Substitutions in an antibody Fv against an HMA domain protein

The antibody covers a largely helical, heavily charged surface of an HMA domain-containing protein from Thermotogae, taking in a neighboring strand, nearby loops and the end of the C-terminal tail. All structures and binding effects described here come from computation, not experiment.

Target: MKKVIIIEGMTCDHCVMHVKKELEKLEGVKILSVEIGKAIIEGENLDDNLIKEAVDEAGYEVKEIKENDDEEHHMEHKHHQHEKHHHGHHNKKEGHSGNCCH

Starting antibody: VH: QVQLQQSGGGLVQPGGSMKIFCAASGFKFSPYAYDWVRQSPEKGLEWVAEILSGSNGHETYYAESVKGRFTITRDDSKSRMSLQMNSLRAEDTGIYYCSGEIRRKSYWGQGTTVTVSS VL: DIQLTQTPLSLPVSLGDQASISCRSSQSFLNKRNSRFIHWYLQKPGQSPKLLIYKVSKRASGVPDRFSGSGSGTDFTLKISSVEAEDLGVYFCSQTFHPTTFGGGTKLEIK

Predicted structure:
């Protein structure tokens, strides 16, 4: 089962490291990606409360956890208007990548 | 029972290379991230590098002062991590500690002295 | 990077005194969750640093309750209510919000 985790309070690559470090401690988890504001993980019997606790331990807050157990038959369950922004980096010209880390 | 035991270190000329080691015992090594932190009279405690457990490979992070010169690696089958230090400078002199958070407790190795001097 | 400034650099005490050590951050931890990145270590002579207080105010395992931590924003404090001989050494604050940095240390020593 794949879970998309929307995370508040991440602003740069160091925030990404904190989230990865804590999510990797969850039993049976495979991290597919972590970027500023979003993590995608996969595993069986992933407990949303344990996910929230891991993100809290990293220093951030879970806004939403979306489940994607549909492989081919489903339509997108999209809802938001702006996710495709930049992943943070202290050197990017996109604006504010140096606020949190480096 | 949890222990981080360090080895390696010693005297090296500027521009030289050295590898130091941190071996774990008393716990399962693979799920945790590990750090190197160094200490000198001039700079105090200074974080050097970190290596994550990583299901997709072991991601690494470095302090700006050591990027391109130092390489942190781990061997989970041997419960050990290493720091390869190349192009050493006098400012790299210090006591190097390995460290990790195992089952929500902080553990540090005993320290390994690296001296970079002519 | 976040700089941590500790004061005082040296703190001479008599056994039984109260002690207070300040750590000031160059950037604010206004969000209470972000203050979870402030920690304190004690390094006794000849030993590696040992975690004393984590997440501002939580005592590490085995740390006596005479140690307490507090603070928010840019200002964080470690207090020892009654100093014992085993408390002597160098205290460091640290932050792990950005790449980890440490304060310069405060040496707690006998007058």
């Amino acid at each position: 089962m794949k879970k998309v985790i929307i995370i508040e309070g991440m602003t740069c690559d160091h925030c990404v490291m904190h989230v990865k470090k804590e999510l990797e401690k969850l039993e049976g988890v495979k991290i597919l990606s972590v970027e500023i504001g979003k993590a995608i993980i996969e595993g069986e019997n992933l407990d949303d409360n344990l996910i929230k606790e891991a993100v809290d331990e990293a220093g951030y807050e879970v806004k939403e956890i979306k489940e994607n157990d549909d492989e081919e038959h489903h339509m997108e369950h999209k809802h938001h208007q702006h996710e495709k922004h930049h992943h943070g980096h202290h050197n990017k010209k996109e604006g504010h990548s140096g606020n949190c880390c480096h | 029972q949890v222990q981080l035991q360090q080895s390696g270190g010693g005297l090296v000329q500027p521009g030289g290379s050295m590898k130091i080691f941190c071996a774990a015992s008393g716990f399962k090594f693979s799920p945790y991230a590990y750090d190197w932190v160094r200490q000198s009279p001039e700079k105090g405690l200074e974080w050097v590098a970190e290596i994550l457990s990583g299901s997709n490979g072991h991601e690494t992070y470095y302090a700006e002062s050591v990027k391109g010169r130092f390489t942190i690696t781990r061997d989970d089958s041997k419960s050990r991590m290493s720091l390869q230090m190349n192009s050493l400078r006098a400012e790299d002199t210090g006591i190097y500690y390995c460290s990790g958070e195992i089952r929500r407790k902080s553990y540090w190795g005993q320290g390994t002295t690296v001296t970079v001097s002519s | 990077d976040i700089q941590l400034t500790q004061t005082p650099l040296s703190l001479p005490v008599s056994l039984g005194d109260q002690a207070s050590i300040s750590c000031r951050s160059s950037q604010s931890f206004l969000n209470k969750r972000n203050s979870r990145f402030i920690h304190w270590y004690l390094q006794k002579p000849g030993q590696s640093p040992k975690l004393l207080i984590y997440k501002v105010s939580k005592r590490a395992s085995g740390v006596p309750d005479r140690f307490s931590g507090s603070g928010s924003g840019t200002d964080f404090t470690l207090k020892i209510s009654s100093v014992e001989a085993e408390d002597l050494g160098v205290y460091f604050c640290s932050q792990t919000f950005h790449p980890t940095t440490f304060g310069g240390g405060t040496k707690l020593e006998i007058k």

Numbering runs sequentially along each chain, without an antibody numbering scheme. At the start, the heavy chain meets target M17, K20, K21, E24 and K25, while the light chain covers target H14, H18, the stretch from D56 to E61, and C100 and C101.

The first candidate, light-chain N34->G and R36->H in CDR-L1, is predicted to be neutral. N34 only grazes target G59, and glycine loses that touch. Histidine gives up the arginine's salt bridge and backbone hydrogen bond to target D56, and the antibody repositions. That salt bridge appears dispensable, but the starting design remains the running best.

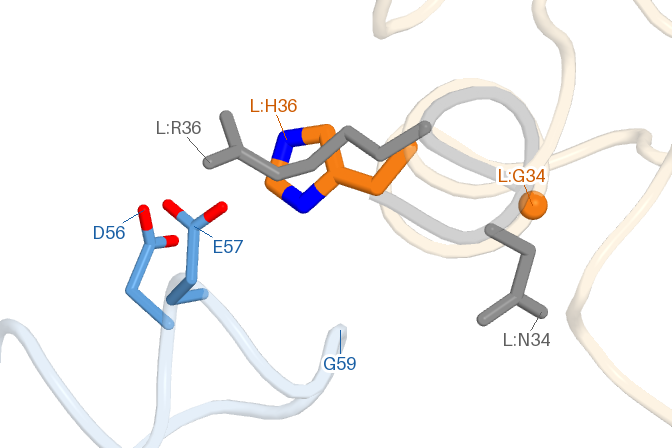
Light-chain R36->H and N34->G near target D56, E57 and G59, with old side chains gray, new ones orange and target residues blue. Throughout, dashed lines are the polar contacts of just the one model drawn; the text follows the consensus of the predictions, so the two can differ.

Heavy-chain N56->H in CDR-H2 with light-chain F97->S in CDR-L3 is predicted to be deleterious. Beforehand, N56 brushes target I31 and the F97 backbone hydrogen-bonds to target H18. The variant cannot be placed reliably, so its contacts offer no explanation.

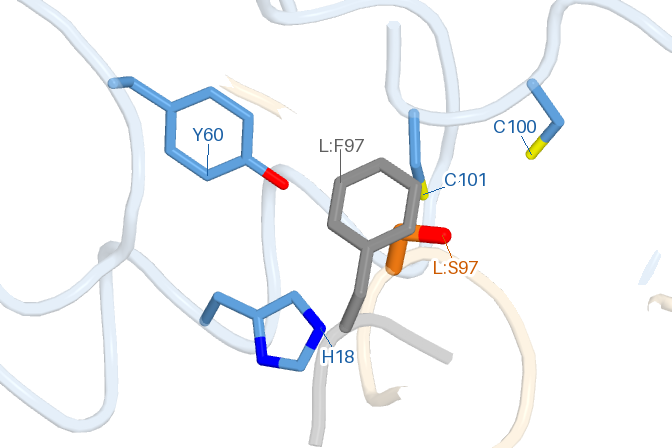
Light-chain F97->S with target H18, Y60, C100 and C101.

Combining heavy-chain G54->D and S55->R in CDR-H2 with light-chain N34->Y is predicted to be neutral. Position 54 loses its backbone hydrogen bond to target E24, but the arginine reaches the backbone of target E24 and L26, and the tyrosine rests on target G59. Gains and losses may cancel, and nothing is kept.

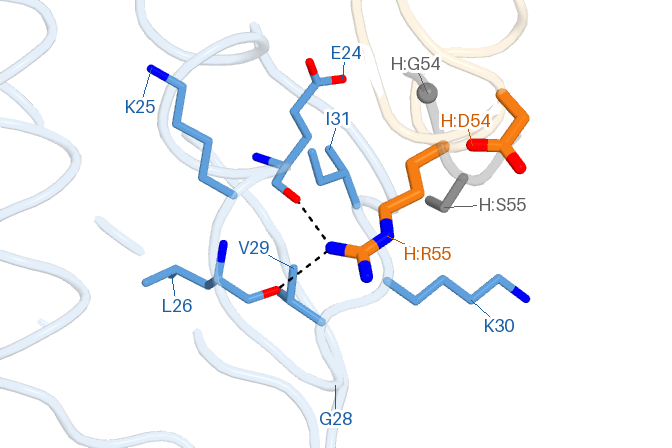
Heavy-chain S55->R and G54->D beside target E24 to L26 and G28 to I31.

Heavy-chain E101->P in CDR-H3 plus light-chain F97->N is predicted to be strongly deleterious. E101 lies near the like charges of target E22 and E57, but also forms a salt bridge with target K25. Proline removes that charge and constrains the backbone, while asparagine replaces the aromatic ring beside target H18. Either could matter, and no dependable binding mode emerges.

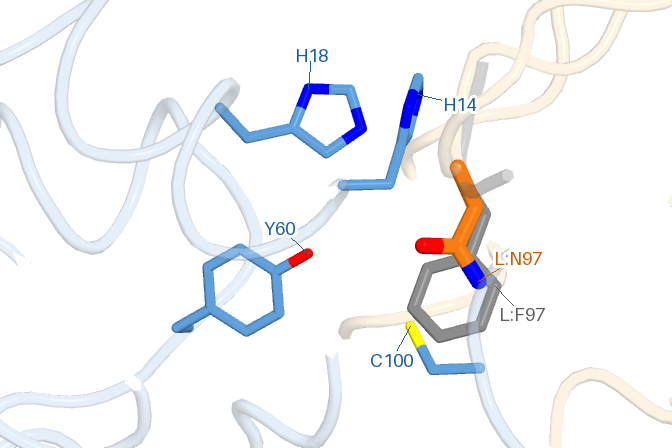
Light-chain F97->N, overlaid on the earlier pose, with target H14, H18, Y60 and C100.

The candidate with heavy-chain L52->F and S53->F in CDR-H2 and light-chain F37->V in CDR-L1 is predicted to be deleterious. L52 lies against target M17 and K21, S53 hydrogen-bonds to target E24, and F37 covers target A58 to Y60. The new arrangement is uncertain, though the substitutions remove a hydroxyl, may crowd the helix and shrink a hydrophobic contact.

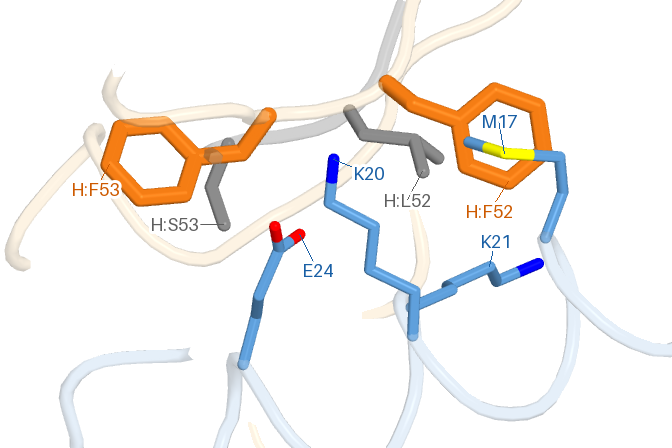
Heavy-chain L52->F and S53->F facing target M17, K20, K21 and E24.

On its own, heavy-chain G57->D in CDR-H2 is predicted to be strongly beneficial. The glycine has no lasting contact, whereas the aspartate forms a salt bridge with target K30 on the strand. The antibody settles differently, bringing heavy-chain S55 against target E24 and V29, while heavy-chain E59 and light-chain F37 lose some packing. The new charge pair probably anchors the loop along the strand, and this becomes the running best.

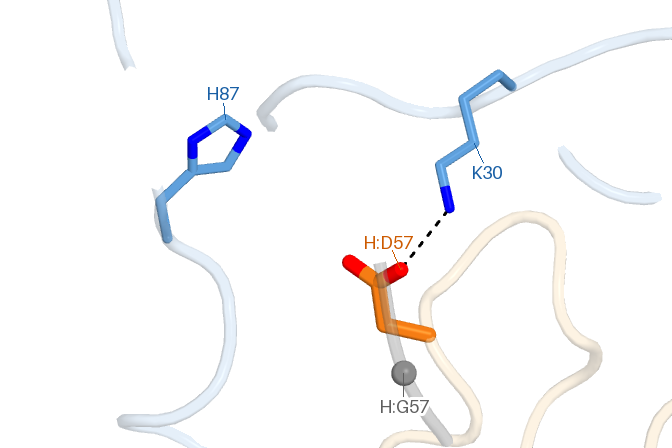
Heavy-chain G57->D with target K30 and H87, the old antibody overlaid on the new pose.

Heavy-chain S53->D together with D57->E is predicted to be strongly deleterious. S53 hydrogen-bonds to target E24 through both backbone and side chain, so an aspartate there would set acid against acid. Glutamate keeps the charge that pairs with target K30 but lengthens its reach. The model finds no convincing placement, leaving both explanations open.

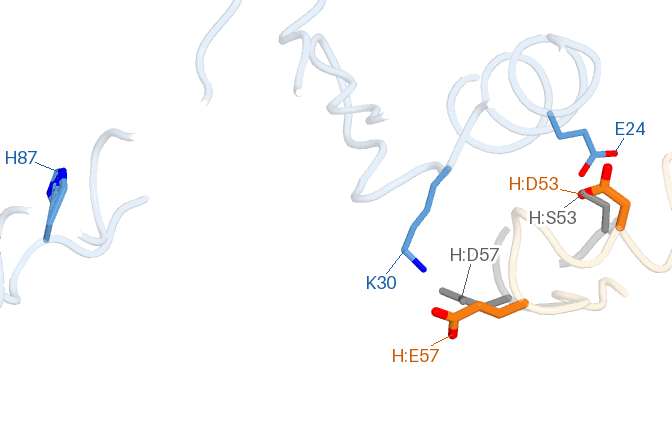
Heavy-chain S53->D and D57->E with target E24, K30 and H87.

Three CDR-H2 substitutions, heavy-chain S53->R, S55->I and E59->L, are predicted to be strongly deleterious as a set. Arginine still engages target E24, but isoleucine loses the serine's hydrogen bonds to the backbone of target V29 and I31, and leucine cannot keep the salt bridge to target K20. As the antibody moves, heavy-chain N56 also lets go of target K20 and E24. The loop's polar network seems to unravel.

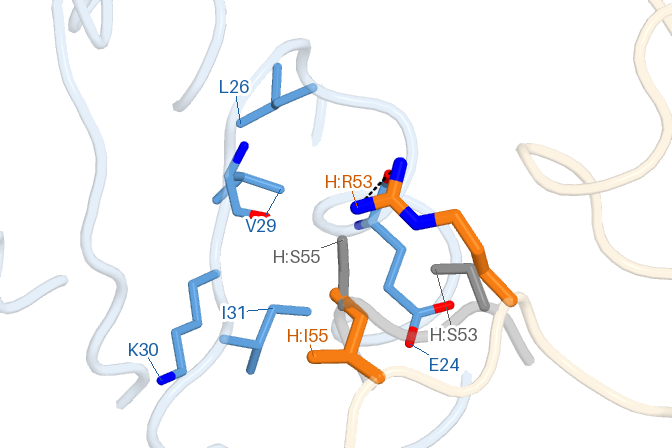
Heavy-chain S55->I and S53->R with target E24, L26, V29, K30 and I31.

The single substitution heavy-chain N56->W is predicted to be strongly deleterious. In the running best, the asparagine sits against target K20 and I31 and hydrogen-bonds to target E24 and the K20 backbone. Tryptophan keeps a bond to E24 and extends to target V34, but the complex rearranges, heavy-chain S53 loses its backbone bond to E24, and S55 leaves target V29. The large ring apparently gains surface at its neighbors' expense.

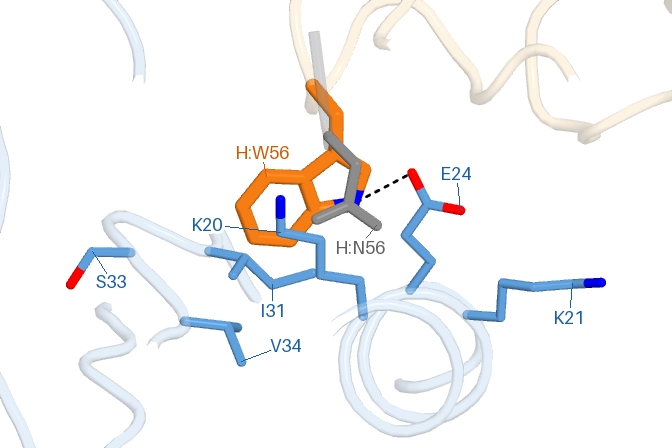
Heavy-chain N56->W among target K20, K21, E24, I31, S33 and V34.

Heavy-chain N56->E with D57->Q is predicted to be strongly deleterious. Neither new residue holds on to the target, so the asparagine's hydrogen bonds and the salt bridge to target K30 disappear. Repulsion from target E24 may contribute. In the altered orientation, heavy-chain R104 pairs with target E53 and E57, evidently without compensating.

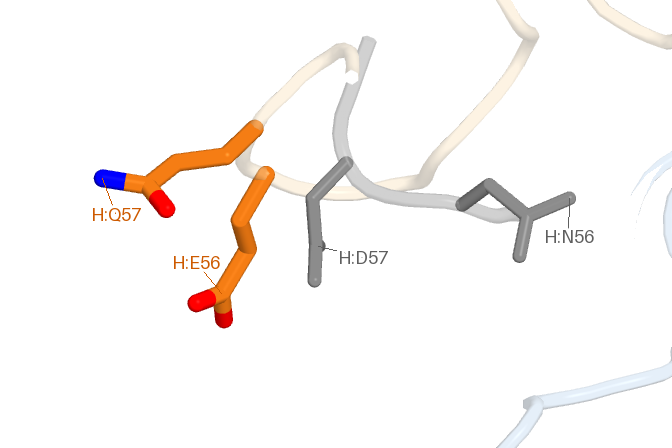
Heavy-chain N56->E and D57->Q, the old antibody overlaid on the new pose, with no target residue near enough to draw.

A candidate carrying heavy-chain N56->Q with light-chain R33->S in CDR-L1 and F97->L is predicted to be strongly deleterious. It lengthens the amide between target K20 and E24, removes an arginine paired with target D56, and takes the ring away from target C101. With no trustworthy model of the complex, these effects cannot be separated.

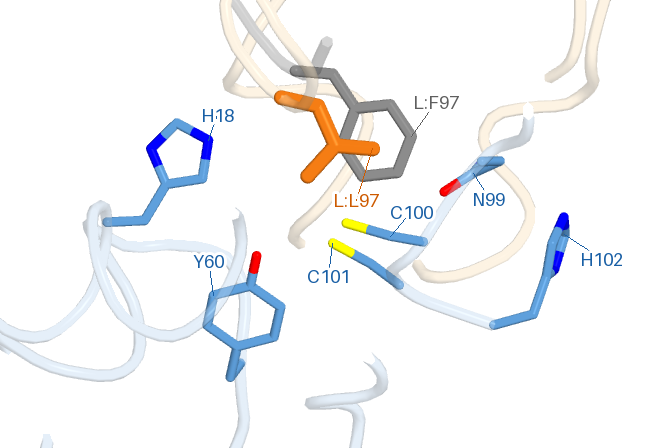
Light-chain F97->L with target H18, Y60 and N99 to H102.

Pairing heavy-chain A33->L in CDR-H1 with S55->F is predicted to be strongly deleterious. A33 just reaches target E24, and S55 fits closely against target E24 and V29. Both replacements are bulkier, so crowding is plausible, although the variant's position is unresolved.

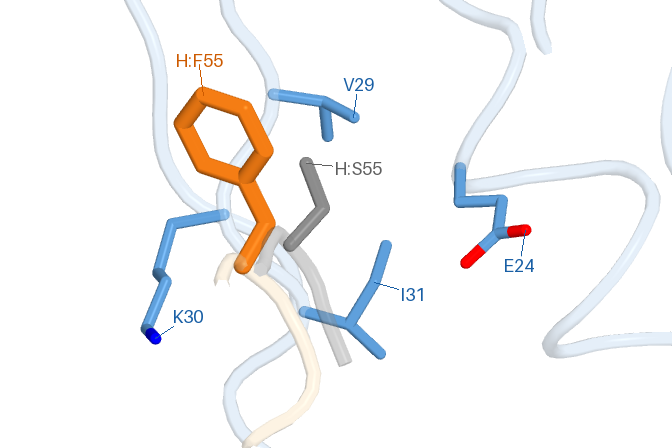
Heavy-chain S55->F, overlaid on the earlier pose, with target E24, V29, K30 and I31.

Heavy-chain L52->Y and E59->T, joined by light-chain P99->Y in CDR-L3, are predicted to be strongly deleterious. The original residues meet target K21, K20 and H14, respectively. Threonine cannot supply the salt bridge to K20, and the tyrosines need more room, but the docking is too uncertain to single out a cause.

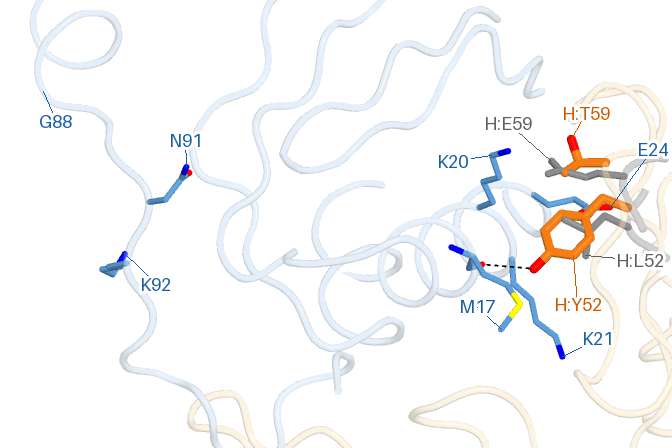
Heavy-chain L52->Y and E59->T with target M17, K20, K21, E24, G88, N91 and K92.

Light-chain F37->E plus F97->T is predicted to be strongly deleterious. F37 rests against target H18 and A58, and F97 against target C101. No reliable complex results, perhaps because both rings are lost and a new acid lands near target E57.

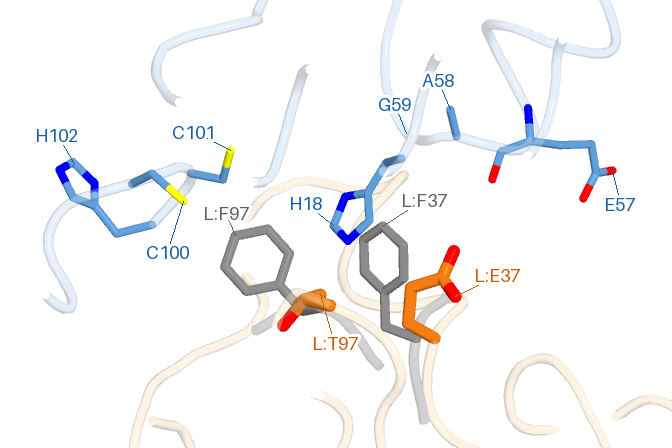
Light-chain F97->T and F37->E, overlaid on the earlier pose, with target H18, E57 to G59 and C100 to H102.

Light-chain R36->T alone is predicted to be neutral. The arginine forms salt bridges with target D56 and E57, whereas threonine makes no persistent contact and the antibody adjusts its seat. As with histidine earlier, these charge pairs seem to add little, possibly because water competes for them. The running best is unchanged.

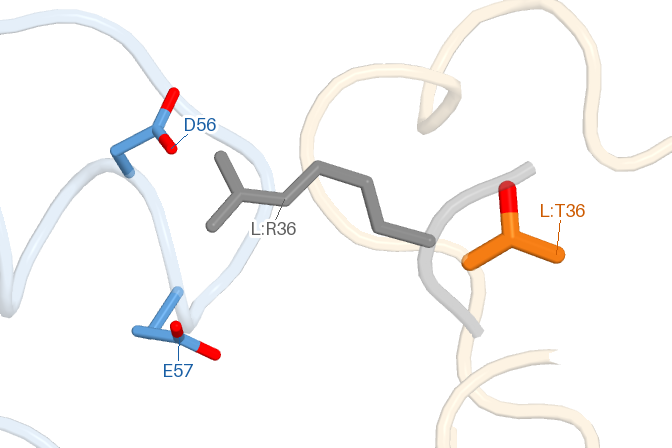
Light-chain R36->T near target D56 and E57.

Heavy-chain A33->S with light-chain N34->Y and P99->F is predicted to be beneficial. The serine turns a glancing contact with target E24 into a hydrogen bond. The tyrosine trades a bond to the target C101 backbone for packing against target Y60 and H102, and position 99, which lay against target H14, now hydrogen-bonds to it through the backbone. No substitution can be credited individually, and all three enter the running best.

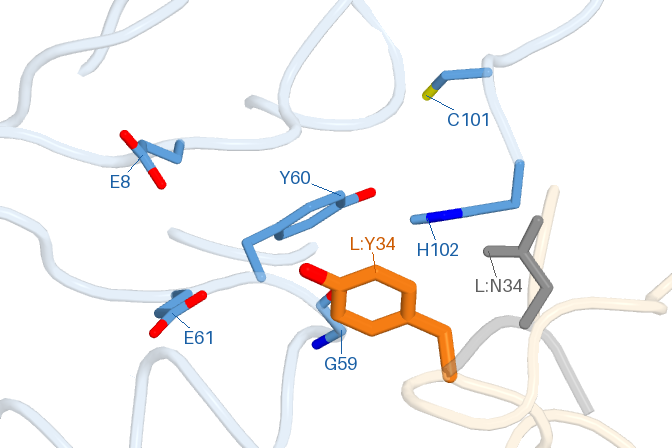
Light-chain N34->Y with target E8, G59 to E61, C101 and H102.

Introducing heavy-chain P31->H and S33->K in CDR-H1 along with S55->Y is predicted to be strongly deleterious. All three original residues border target E24, with S33 hydrogen-bonded to it. Lysine would complement that charge, but the larger side chains may not fit, and the binding mode becomes indeterminate.

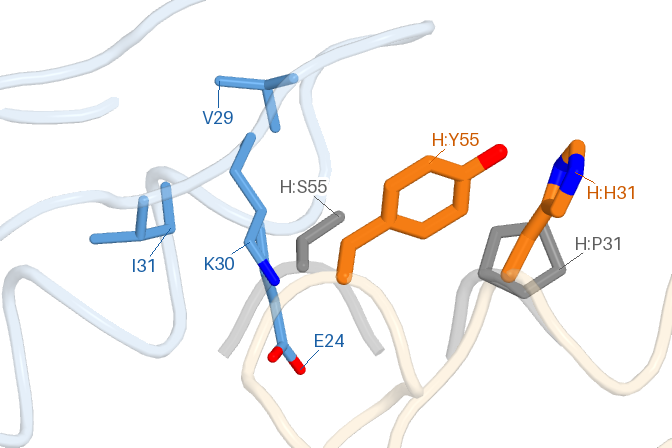
Heavy-chain S55->Y and P31->H, overlaid on the earlier pose, with target E24, V29, K30 and I31.

Heavy-chain P31->R together with S55->A is predicted to be beneficial. Where proline only skims target E24, arginine donates a hydrogen bond to the target K25 backbone. Alanine gives up the bond to target V29, yet keeps the packing against E24 and V29 and the backbone pairing with target I31. This suggests that a close fit matters more than the hydroxyl, although the substitutions are not isolated. Both are kept.

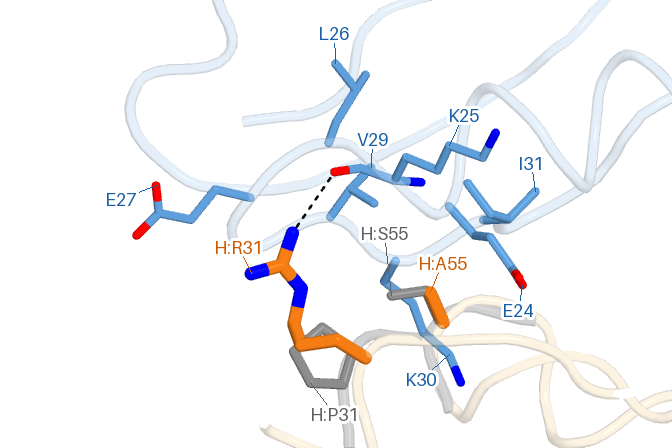
Heavy-chain S55->A and P31->R with target E24 to E27 and V29 to I31.

That candidate is the best overall, with a confidently modelled interface and far better predicted binding than the start. It carries heavy-chain P31->R, A33->S, S55->A and G57->D, and light-chain N34->Y and P99->F. The contacts first seen for heavy-chain S33 and light-chain Y34 are not evident in its model, so their roles remain uncertain.

Final antibody: VH: QVQLQQSGGGLVQPGGSMKIFCAASGFKFSRYSYDWVRQSPEKGLEWVAEILSGANDHETYYAESVKGRFTITRDDSKSRMSLQMNSLRAEDTGIYYCSGEIRRKSYWGQGTTVTVSS VL: DIQLTQTPLSLPVSLGDQASISCRSSQSFLNKRYSRFIHWYLQKPGQSPKLLIYKVSKRASGVPDRFSGSGSGTDFTLKISSVEAEDLGVYFCSQTFHFTTFGGGTKLEIK

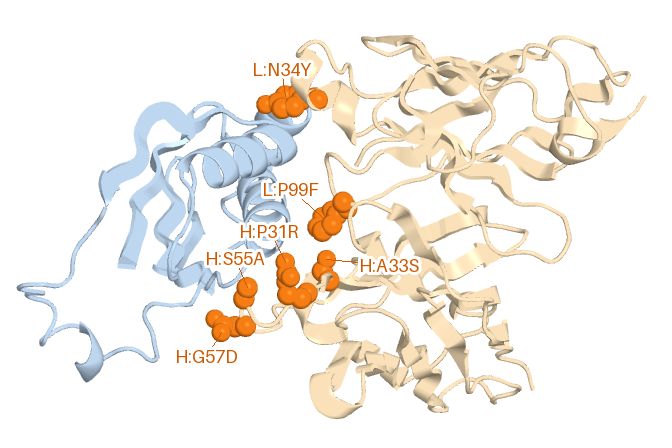
The final complex, with the target pale blue, the antibody pale orange and side chains that differ from the start as orange spheres.

The predictions favor a compact, polar CDR-H2 fitted between the target's helix and strand. The clearest gain is heavy-chain D57 opposite target K30. Around it, the favored designs keep heavy-chain S53 and N56 as hydrogen-bond partners for target E24, a small residue at 55, leucine at 52, and acids at 50, 59 and 101 facing target K21, K20 and K25. The best also has heavy-chain R31 reaching the helix's end. On the light chain, the predictions favor aromatic F37, F97 and F99 around target H14, H18 and the tail, while R36 is replaceable.

They disfavor tryptophan at heavy-chain 56 and, on evidence from combined substitutions, aromatic rings at heavy-chain 52, 53 or 55, new acids beside target E24, and removal of the light-chain rings. Added contact area appears to help only when it leaves the CDR-H2 hydrogen-bond network largely in place.